A nanobody against a Streptomyces family I36 peptidase inhibitor

An aspartate, set in a loop just ahead of two glycines, is the most distinctive residue of this site on the target, a family I36 peptidase inhibitor from Streptomyces. All the structures and binding effects described here are computed rather than measured, and may be mistaken.

The target sequence: MLVTAAALVMTSALATAPAQAGTVCNSGRLCLIRPGGETVNVVADSVPGCSTDGGRVFWGYEKLRNRSNRAFTVYHAGAELSRLDPGETISYNTEAVYTMCRWGF

The starting nanobody: QVQLQESGGGLVQPGGSLRLSCAASGSLSGFNNAGWYRQPPGKQREWVATIVGNTEPIYADSVKGRFAISRDNAKNTVYLQMNDLKPEDTAVYYCNAWKIPGASWGQGTQVTVSS

Structure prediction before any mutation:
Amino acid sequence: MLVTAAALVMTSALATAPAQAGTVCNSGRLCLIRPGGETVNVVADSVPGCSTDGGRVFWGYEKLRNRSNRAFTVYHAGAELSRLDPGETISYNTEAVYTMCRWGF
Amino acid sequence: QVQLQESGGGLVQPGGSLRLSCAASGSLSGFNNAGWYRQPPGKQREWVATIVGNTEPIYADSVKGRFAISRDNAKNTVYLQMNDLKPEDTAVYYCNAWKIPGASWGQGTQVTVSS
Repeated sequence: MLVTAAALVMTSALATAPAQAGTVCNSGRLCLIRPGGETVNVVADSVPGCSTDGGRVFWGYEKLRNRSNRAFTVYHAGAELSRLDPGETISYNTEAVYTMCRWGF
Repeated sequence: QVQLQESGGGLVQPGGSLRLSCAASGSLSGFNNAGWYRQPPGKQREWVATIVGNTEPIYADSVKGRFAISRDNAKNTVYLQMNDLKPEDTAVYYCNAWKIPGASWGQGTQVTVSS
């Protein structure tokens, strides 16, 4: 009951059977996806609310996929850049740094 | 709104070092993040380094290992120590400080790396 078939998508050339660098973007998560597919699953409520002024910094990701029930605002250097609503996937520059905050529950 | 002013730029030979300073006119402690960007001649502005909160420095790949960002809230100043400078580091360097929403930007200081 362990293994997911998706963990072996890139089976050629590797002696170990690593999970593909891309981990699945789980239902209910905010997902940060690197070039090549490596995926970090974030609990949406761990992102600071937009009523605060700090946010969560991210860099080095090519896209964010929002499978949570929260909306987020993404900023570049303090200026609002995009809104990431539930169900959306938006691309970002991997050579840039961003800040995001979560809209309320 | 806080005003920022960069200083410390100049002409330097390849392999040399410079320390940039970014002085704030008011309290910098209210800004969660501070950073440096640069604009090479004829190119778009690009990210160099950020200090997240007061403690976590992060860097663009092109400068990691050569540049060090730091922040001194008592002096309301952000620093960029640049070592092992290369001709491709030639640019106008801008500091910024931000919280969300809102940011302050400096006017820039020229760094020229040339033999």

Numbering runs sequentially along each chain, not by an antibody scheme. In the starting model, the binder's CDR3 lays I100 against target D53, G54, Y75, T99 and C101, and forms backbone hydrogen bonds with target D53 and G78. Framework W47 covers target W59, A96 and V97, while framework W105 rests on target A77. Each variant is compared with its parent, the best design so far.

The first variant is V52I/P101R. In the binder, V52 of CDR2 rests against target V57, and P101 of CDR3 grazes target Y75 and G78. Predicted affinity falls, and the parent stays. The variant cannot be placed reliably on the target, and neither edit can be blamed separately.

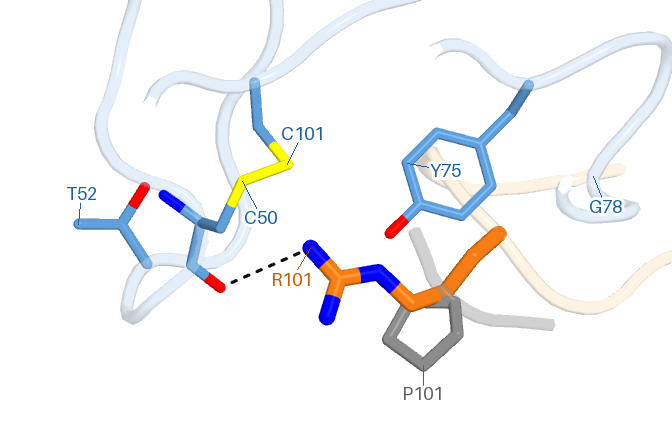
P101R is shown near target Y75, G78 and C101, with the old side chain gray, the new one orange and target residues blue. Each close-up shows one of several predicted models, with close polar atoms joined by dashes; the description keeps to bonds found in a majority of the models.

I58L changes a CDR2 residue that lies against target W59. The variant is far inferior by the score and has no dependable pose. Leucine is as large and as greasy as isoleucine, so the position of the branch probably matters, either for meeting the tryptophan or for supporting the local backbone.

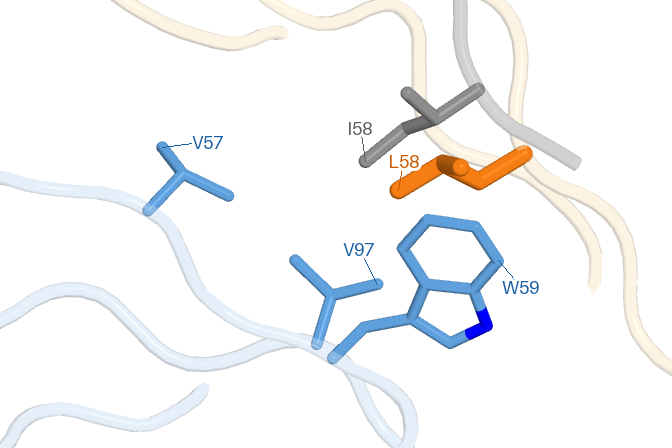
I58L is shown with target V57, W59 and V97.

N54E/A103G pairs an edit at CDR2 N54, which has no consistent partner on the target, with one at CDR3 A103, which brushes target A77 and G78. The pair is predicted to be neutral and is not kept. E54 also finds no steady partner, and G103 keeps the same light contact. Binder Y37 and N96 settle against target H76 and A77, respectively, without evident benefit.

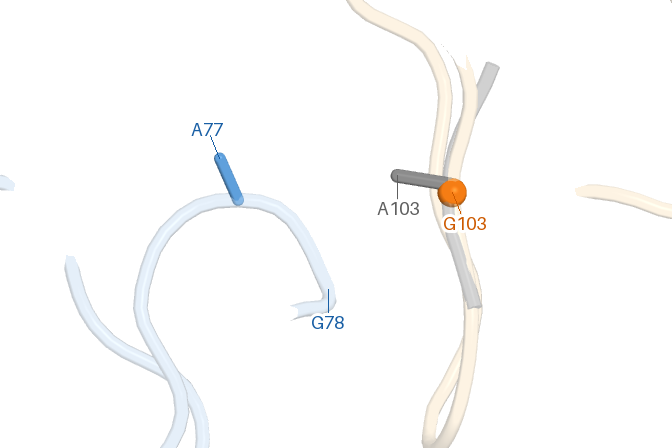
A103G is shown beside target A77 and G78.

N32K replaces a CDR1 asparagine that hydrogen-bonds to the backbone of target D53. Predicted affinity is essentially unchanged, so the parent stands. The lysine lies along target D53 and G54 and forms a salt bridge with D53. That bridge may only repay the lost hydrogen bond and the cost of ordering a long, hydrated side chain.

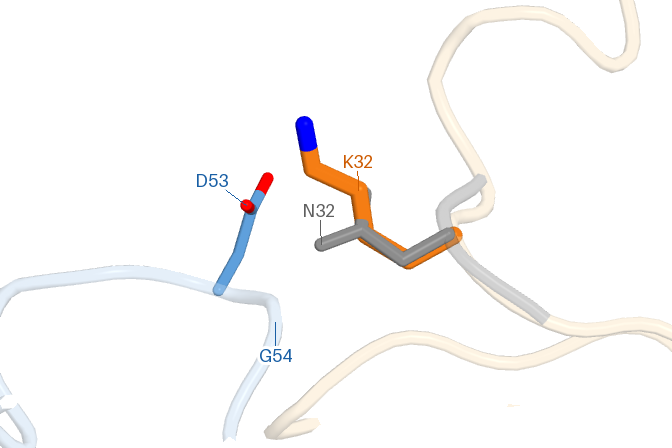
N32K is shown with target D53 and G54.

G102P alters the CDR3 glycine whose backbone hydrogen-bonds to that of target G78. The modelled interface deteriorates sharply, leaving no trustworthy pose. Proline has no amide hydrogen and cannot adopt many of glycine's conformations, and either limitation could break this pairing.

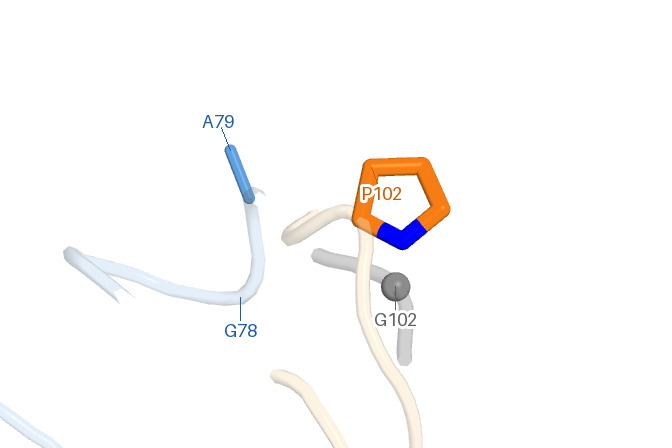
G102P is laid onto the parent's pose beside target G78 and A79.

V52M returns to the CDR2 valine that meets target V57. It underperforms badly in silico. Without a reliable pose the cause is uncertain, but a long, flexible methionine may fit this spot less well than a β-branched side chain.

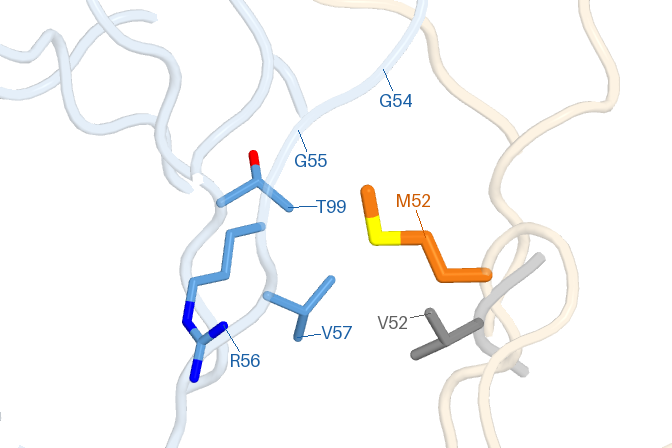
V52M is shown near target G55, R56, V57 and T99.

I100V trims a carbon from the CDR3 residue seated among target D53, G54, Y75, T99 and C101. The edit is predicted to be deleterious. Valine keeps the backbone hydrogen bond to D53 but no longer packs against that residue, and although binder P101 moves against target Y75, the bond from binder G102 to target G78 disappears. A smaller side chain seems to shift the seating of the loop.

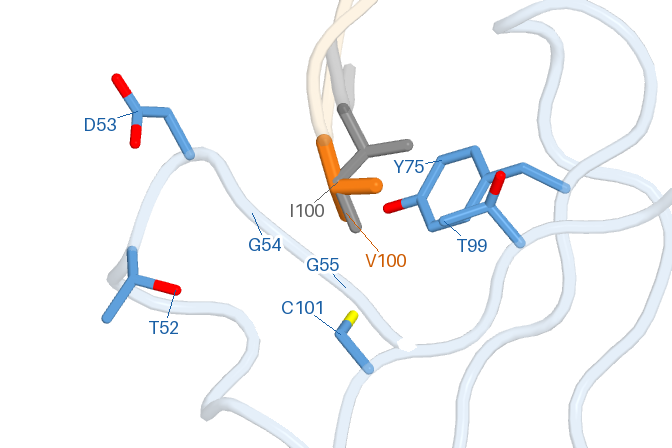
I100V is shown among target D53, G54, Y75, T99 and C101.

N32Y puts an aromatic ring in place of the CDR1 asparagine bonded to the target's D53 backbone. Predicted affinity falls steeply, and no convincing pose emerges. Since lysine is tolerated here, the trouble is more likely the ring's rigid bulk than its length.

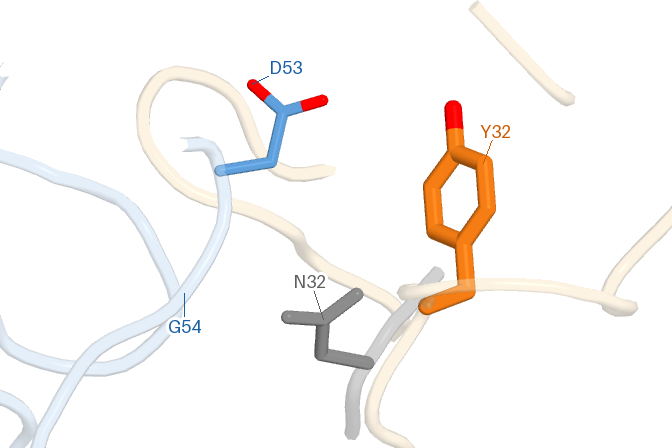
N32Y is shown beside target D53 and G54.

I100Y brings the same ring to CDR3, where isoleucine sits between the target's D53 loop and its Y75, T99 and C101. This variant is much inferior by the score and cannot be positioned with confidence. Tyrosine is probably too large for the space.

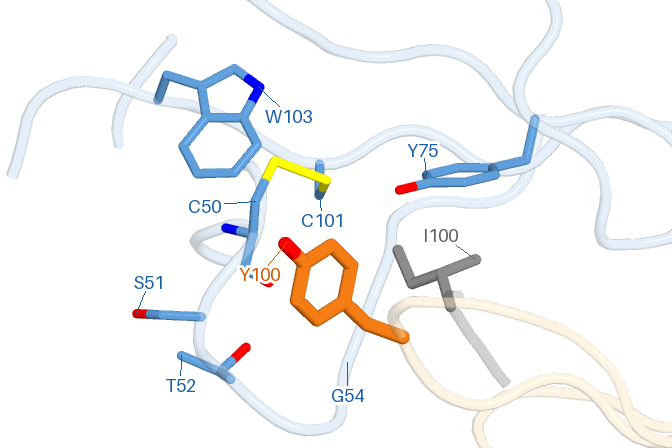
I100Y is shown with target T52, G54, Y75, C101 and W103.

N96L, at the base of CDR3, replaces an asparagine that only skims target A77. Predicted affinity rises, and this variant becomes the parent. Leucine packs properly against A77, plausibly because an alanine methyl group is better matched by hydrocarbon than by an amide that needs hydrogen-bond partners.

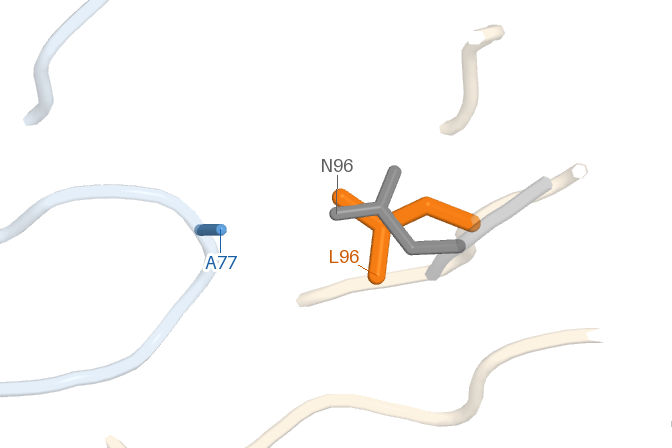
N96L is shown next to target A77.

I100T/A103G changes both the CDR3 isoleucine lodged beside target Y75 and C101 and the alanine that lightly meets target A77. The modelled interface deteriorates severely, with no reliable pose. A103G was tolerated in an earlier pair, so suspicion falls on the smaller, polar threonine, although this variant does not isolate it.

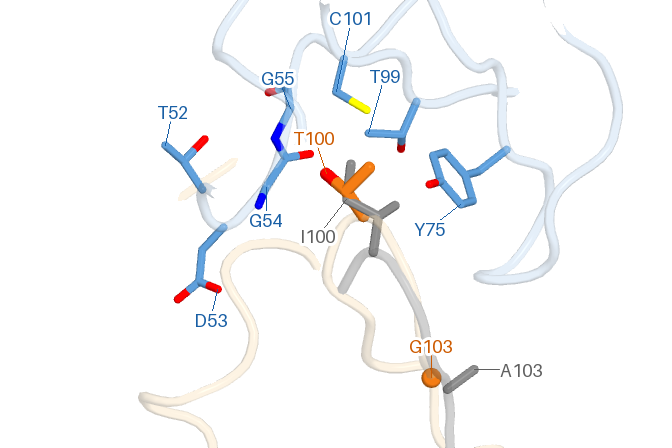
I100T/A103G is shown with target D53, G54, Y75, T99 and C101.

K99R exchanges the CDR3 lysine lying against target D53 for another cation. It underperforms the parent in silico. Arginine still lies against D53, and binder N32 regains a hydrogen bond to the D53 backbone that the current parent lacks. These contacts do not explain the loss.

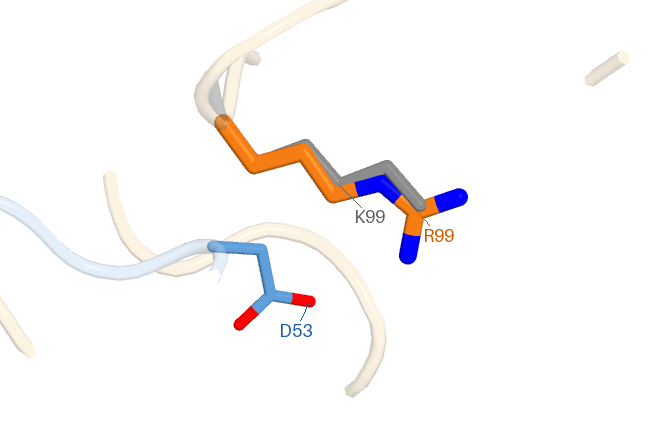
K99R is shown beside target D53.

N33Y enlarges a CDR1 residue in glancing contact with target G54, V57 and T99. The variant is level with the parent by the score and is not carried forward. Tyrosine hydrogen-bonds to the backbone of target G55 and packs against T99, but binder N32 loses its packing with G54, as does binder I100 with T99. Gains and losses appear to cancel.

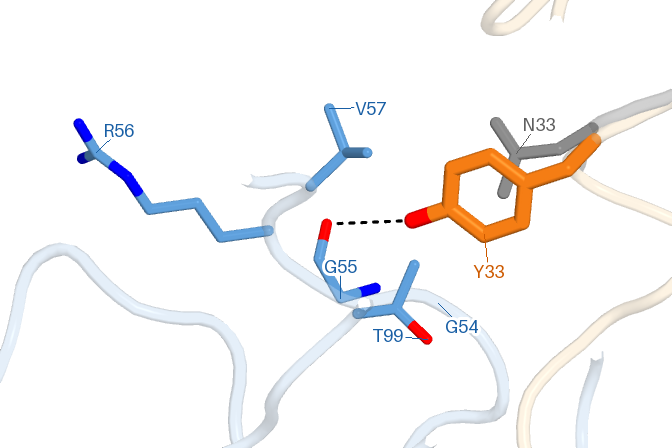
N33Y is shown with target G54, G55, V57 and T99.

N32P edits the CDR1 asparagine that, in this parent, rests on target G54. It is predicted to be beneficial and joins N96L in the parent. Proline rests on G54 too, so the advantage may come from stiffening CDR1 in a suitable shape, with a ring compact enough to fit where tyrosine apparently cannot.

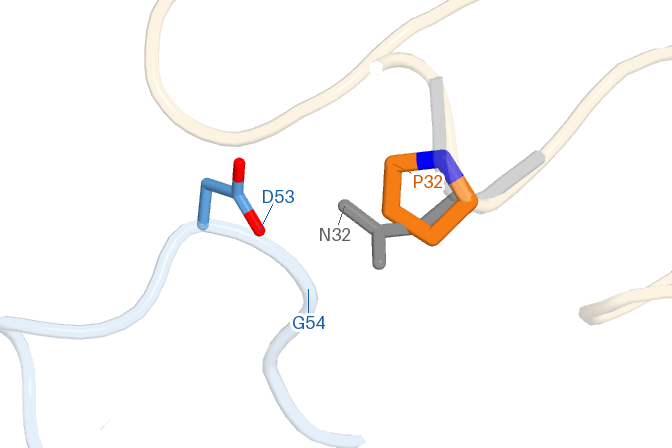
N32P is shown near target D53 and G54.

V52I/W98F changes the CDR2 valine on target V57 together with the CDR3 tryptophan that covers target A77 and G78 and hydrogen-bonds to T99. The pair outperforms the parent in silico, and both edits are kept. I52 maintains the contact with V57, whereas F98 loses the hydrogen bond and only brushes A77, G78 and T99, so the contacts offer no clear explanation. Isoleucine might fill its spot better, or the smaller ring might ease crowding. V52I also appeared in the unsuccessful pair with P101R, and neither of the present edits can take sole credit.

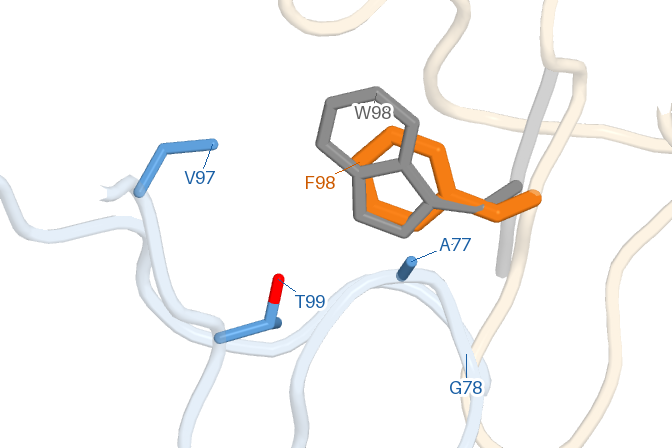
W98F is shown with target A77, G78, V97 and T99.

A103D places a charge where the CDR3 alanine grazes target A77 and G78. Predicted affinity falls a long way. Aspartate does pack against A77, but this probably strips water from its carboxylate without supplying a compensating partner.

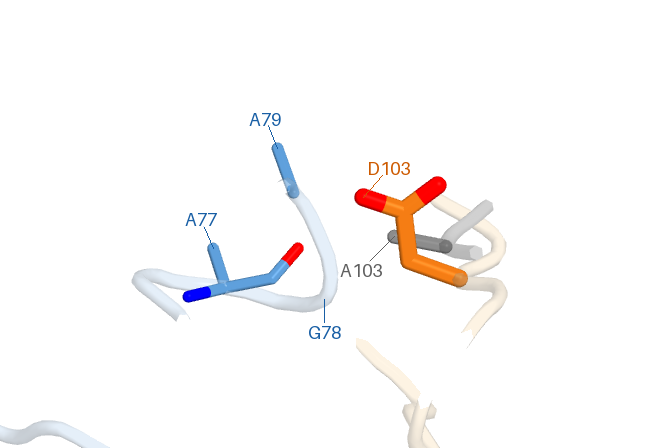
A103D is shown beside target A77, G78 and A79.

I100L moves the branch of the CDR3 side chain that touches target D53, G54, Y75, T99 and C101. The variant is inferior by the score. Leucine keeps the backbone bond to D53 but loses T99, while binder F98 closes in on target Y75, G78 and T99. The hydrogen bonds from binder G102 to target G78 and from framework Y37 to target H76 both go, suggesting that even an isomer disturbs the surrounding fit.

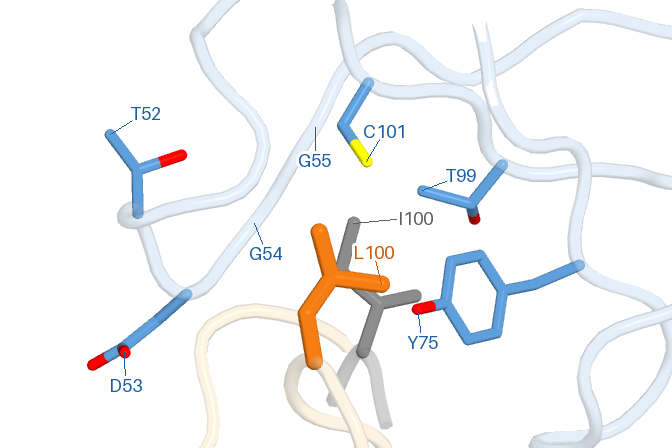
I100L is shown among target D53, G54, Y75, T99 and C101.

P32N/N33D reverts the CDR1 proline, now lying on target D53 and G54, and acidifies its neighbor, which skims target G54 and V57. The pair is predicted to be strongly deleterious. N32 hydrogen-bonds to the backbone of target G55, D33 bonds to target T99, and binder Y37 and F98 gain some packing. However, binder I100 loses its backbone bond to D53 and its packing against G54, and Y37 loses its bond to target H76. The new polar contacts seem to come at the expense of more valuable ones, though the share of each edit is unknown.

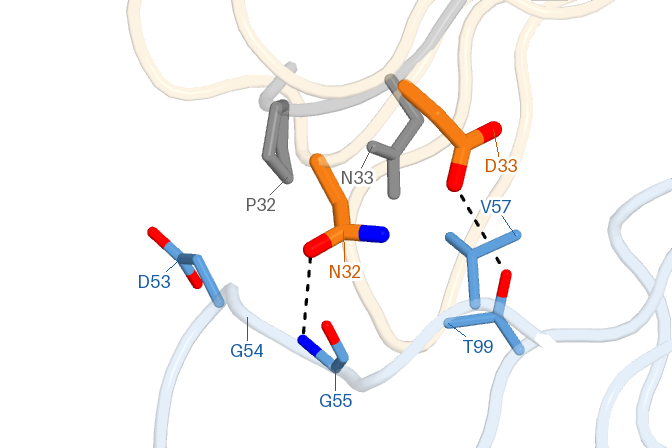
P32N/N33D is shown with the parent laid onto the variant's pose, near target D53, G54, G55, V57 and T99.

The best design overall carries N32P/V52I/N96L/W98F. It is far superior to the start by the score, and its interface is predicted with confidence.

Its sequence: QVQLQESGGGLVQPGGSLRLSCAASGSLSGFPNAGWYRQPPGKQREWVATIIGNTEPIYADSVKGRFAISRDNAKNTVYLQMNDLKPEDTAVYYCLAFKIPGASWGQGTQVTVSS

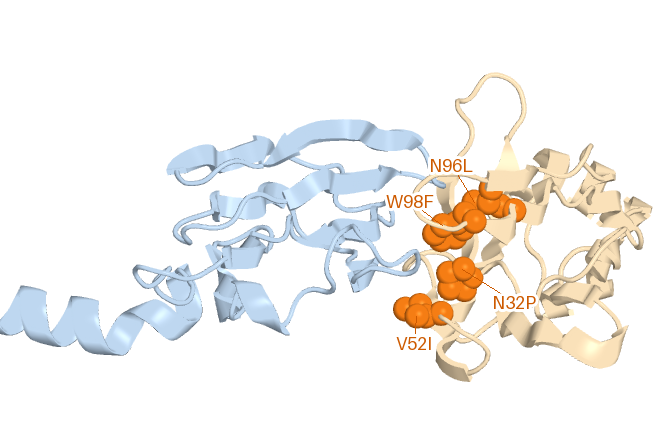
The whole final complex is shown with the target pale blue, the binder pale orange and the side chains of N32P/V52I/N96L/W98F as orange spheres.

The predictions favor a binder that fits this target through closely matched hydrophobic shapes and backbone hydrogen bonds. At the center is isoleucine at binder position 100, between the target's D53 loop and its Y75, T99 and C101, preferred over valine, leucine and tyrosine. Beside it, the models favor glycine at 102 for pairing with target G78, and lysine over arginine at 99. They also favor proline at 32 against the D53 loop, leucine at 96 against target A77, and isoleucine at 58 against target W59. Position 52 suits a β-branched hydrophobe on target V57, with isoleucine favored in combination with phenylalanine at 98. Framework Y37, W47 and W105 complete the modelled interface but were never varied.

The same predictions argue against tyrosine at binder positions 32 and 100, methionine at 52, leucine at 58, proline at 102 and aspartate at 103. New salt bridges or hydrogen bonds from CDR1 bring no predicted gain in affinity in these variants, and appear to be a poor trade when they cost CDR3 its backbone pairing with the target.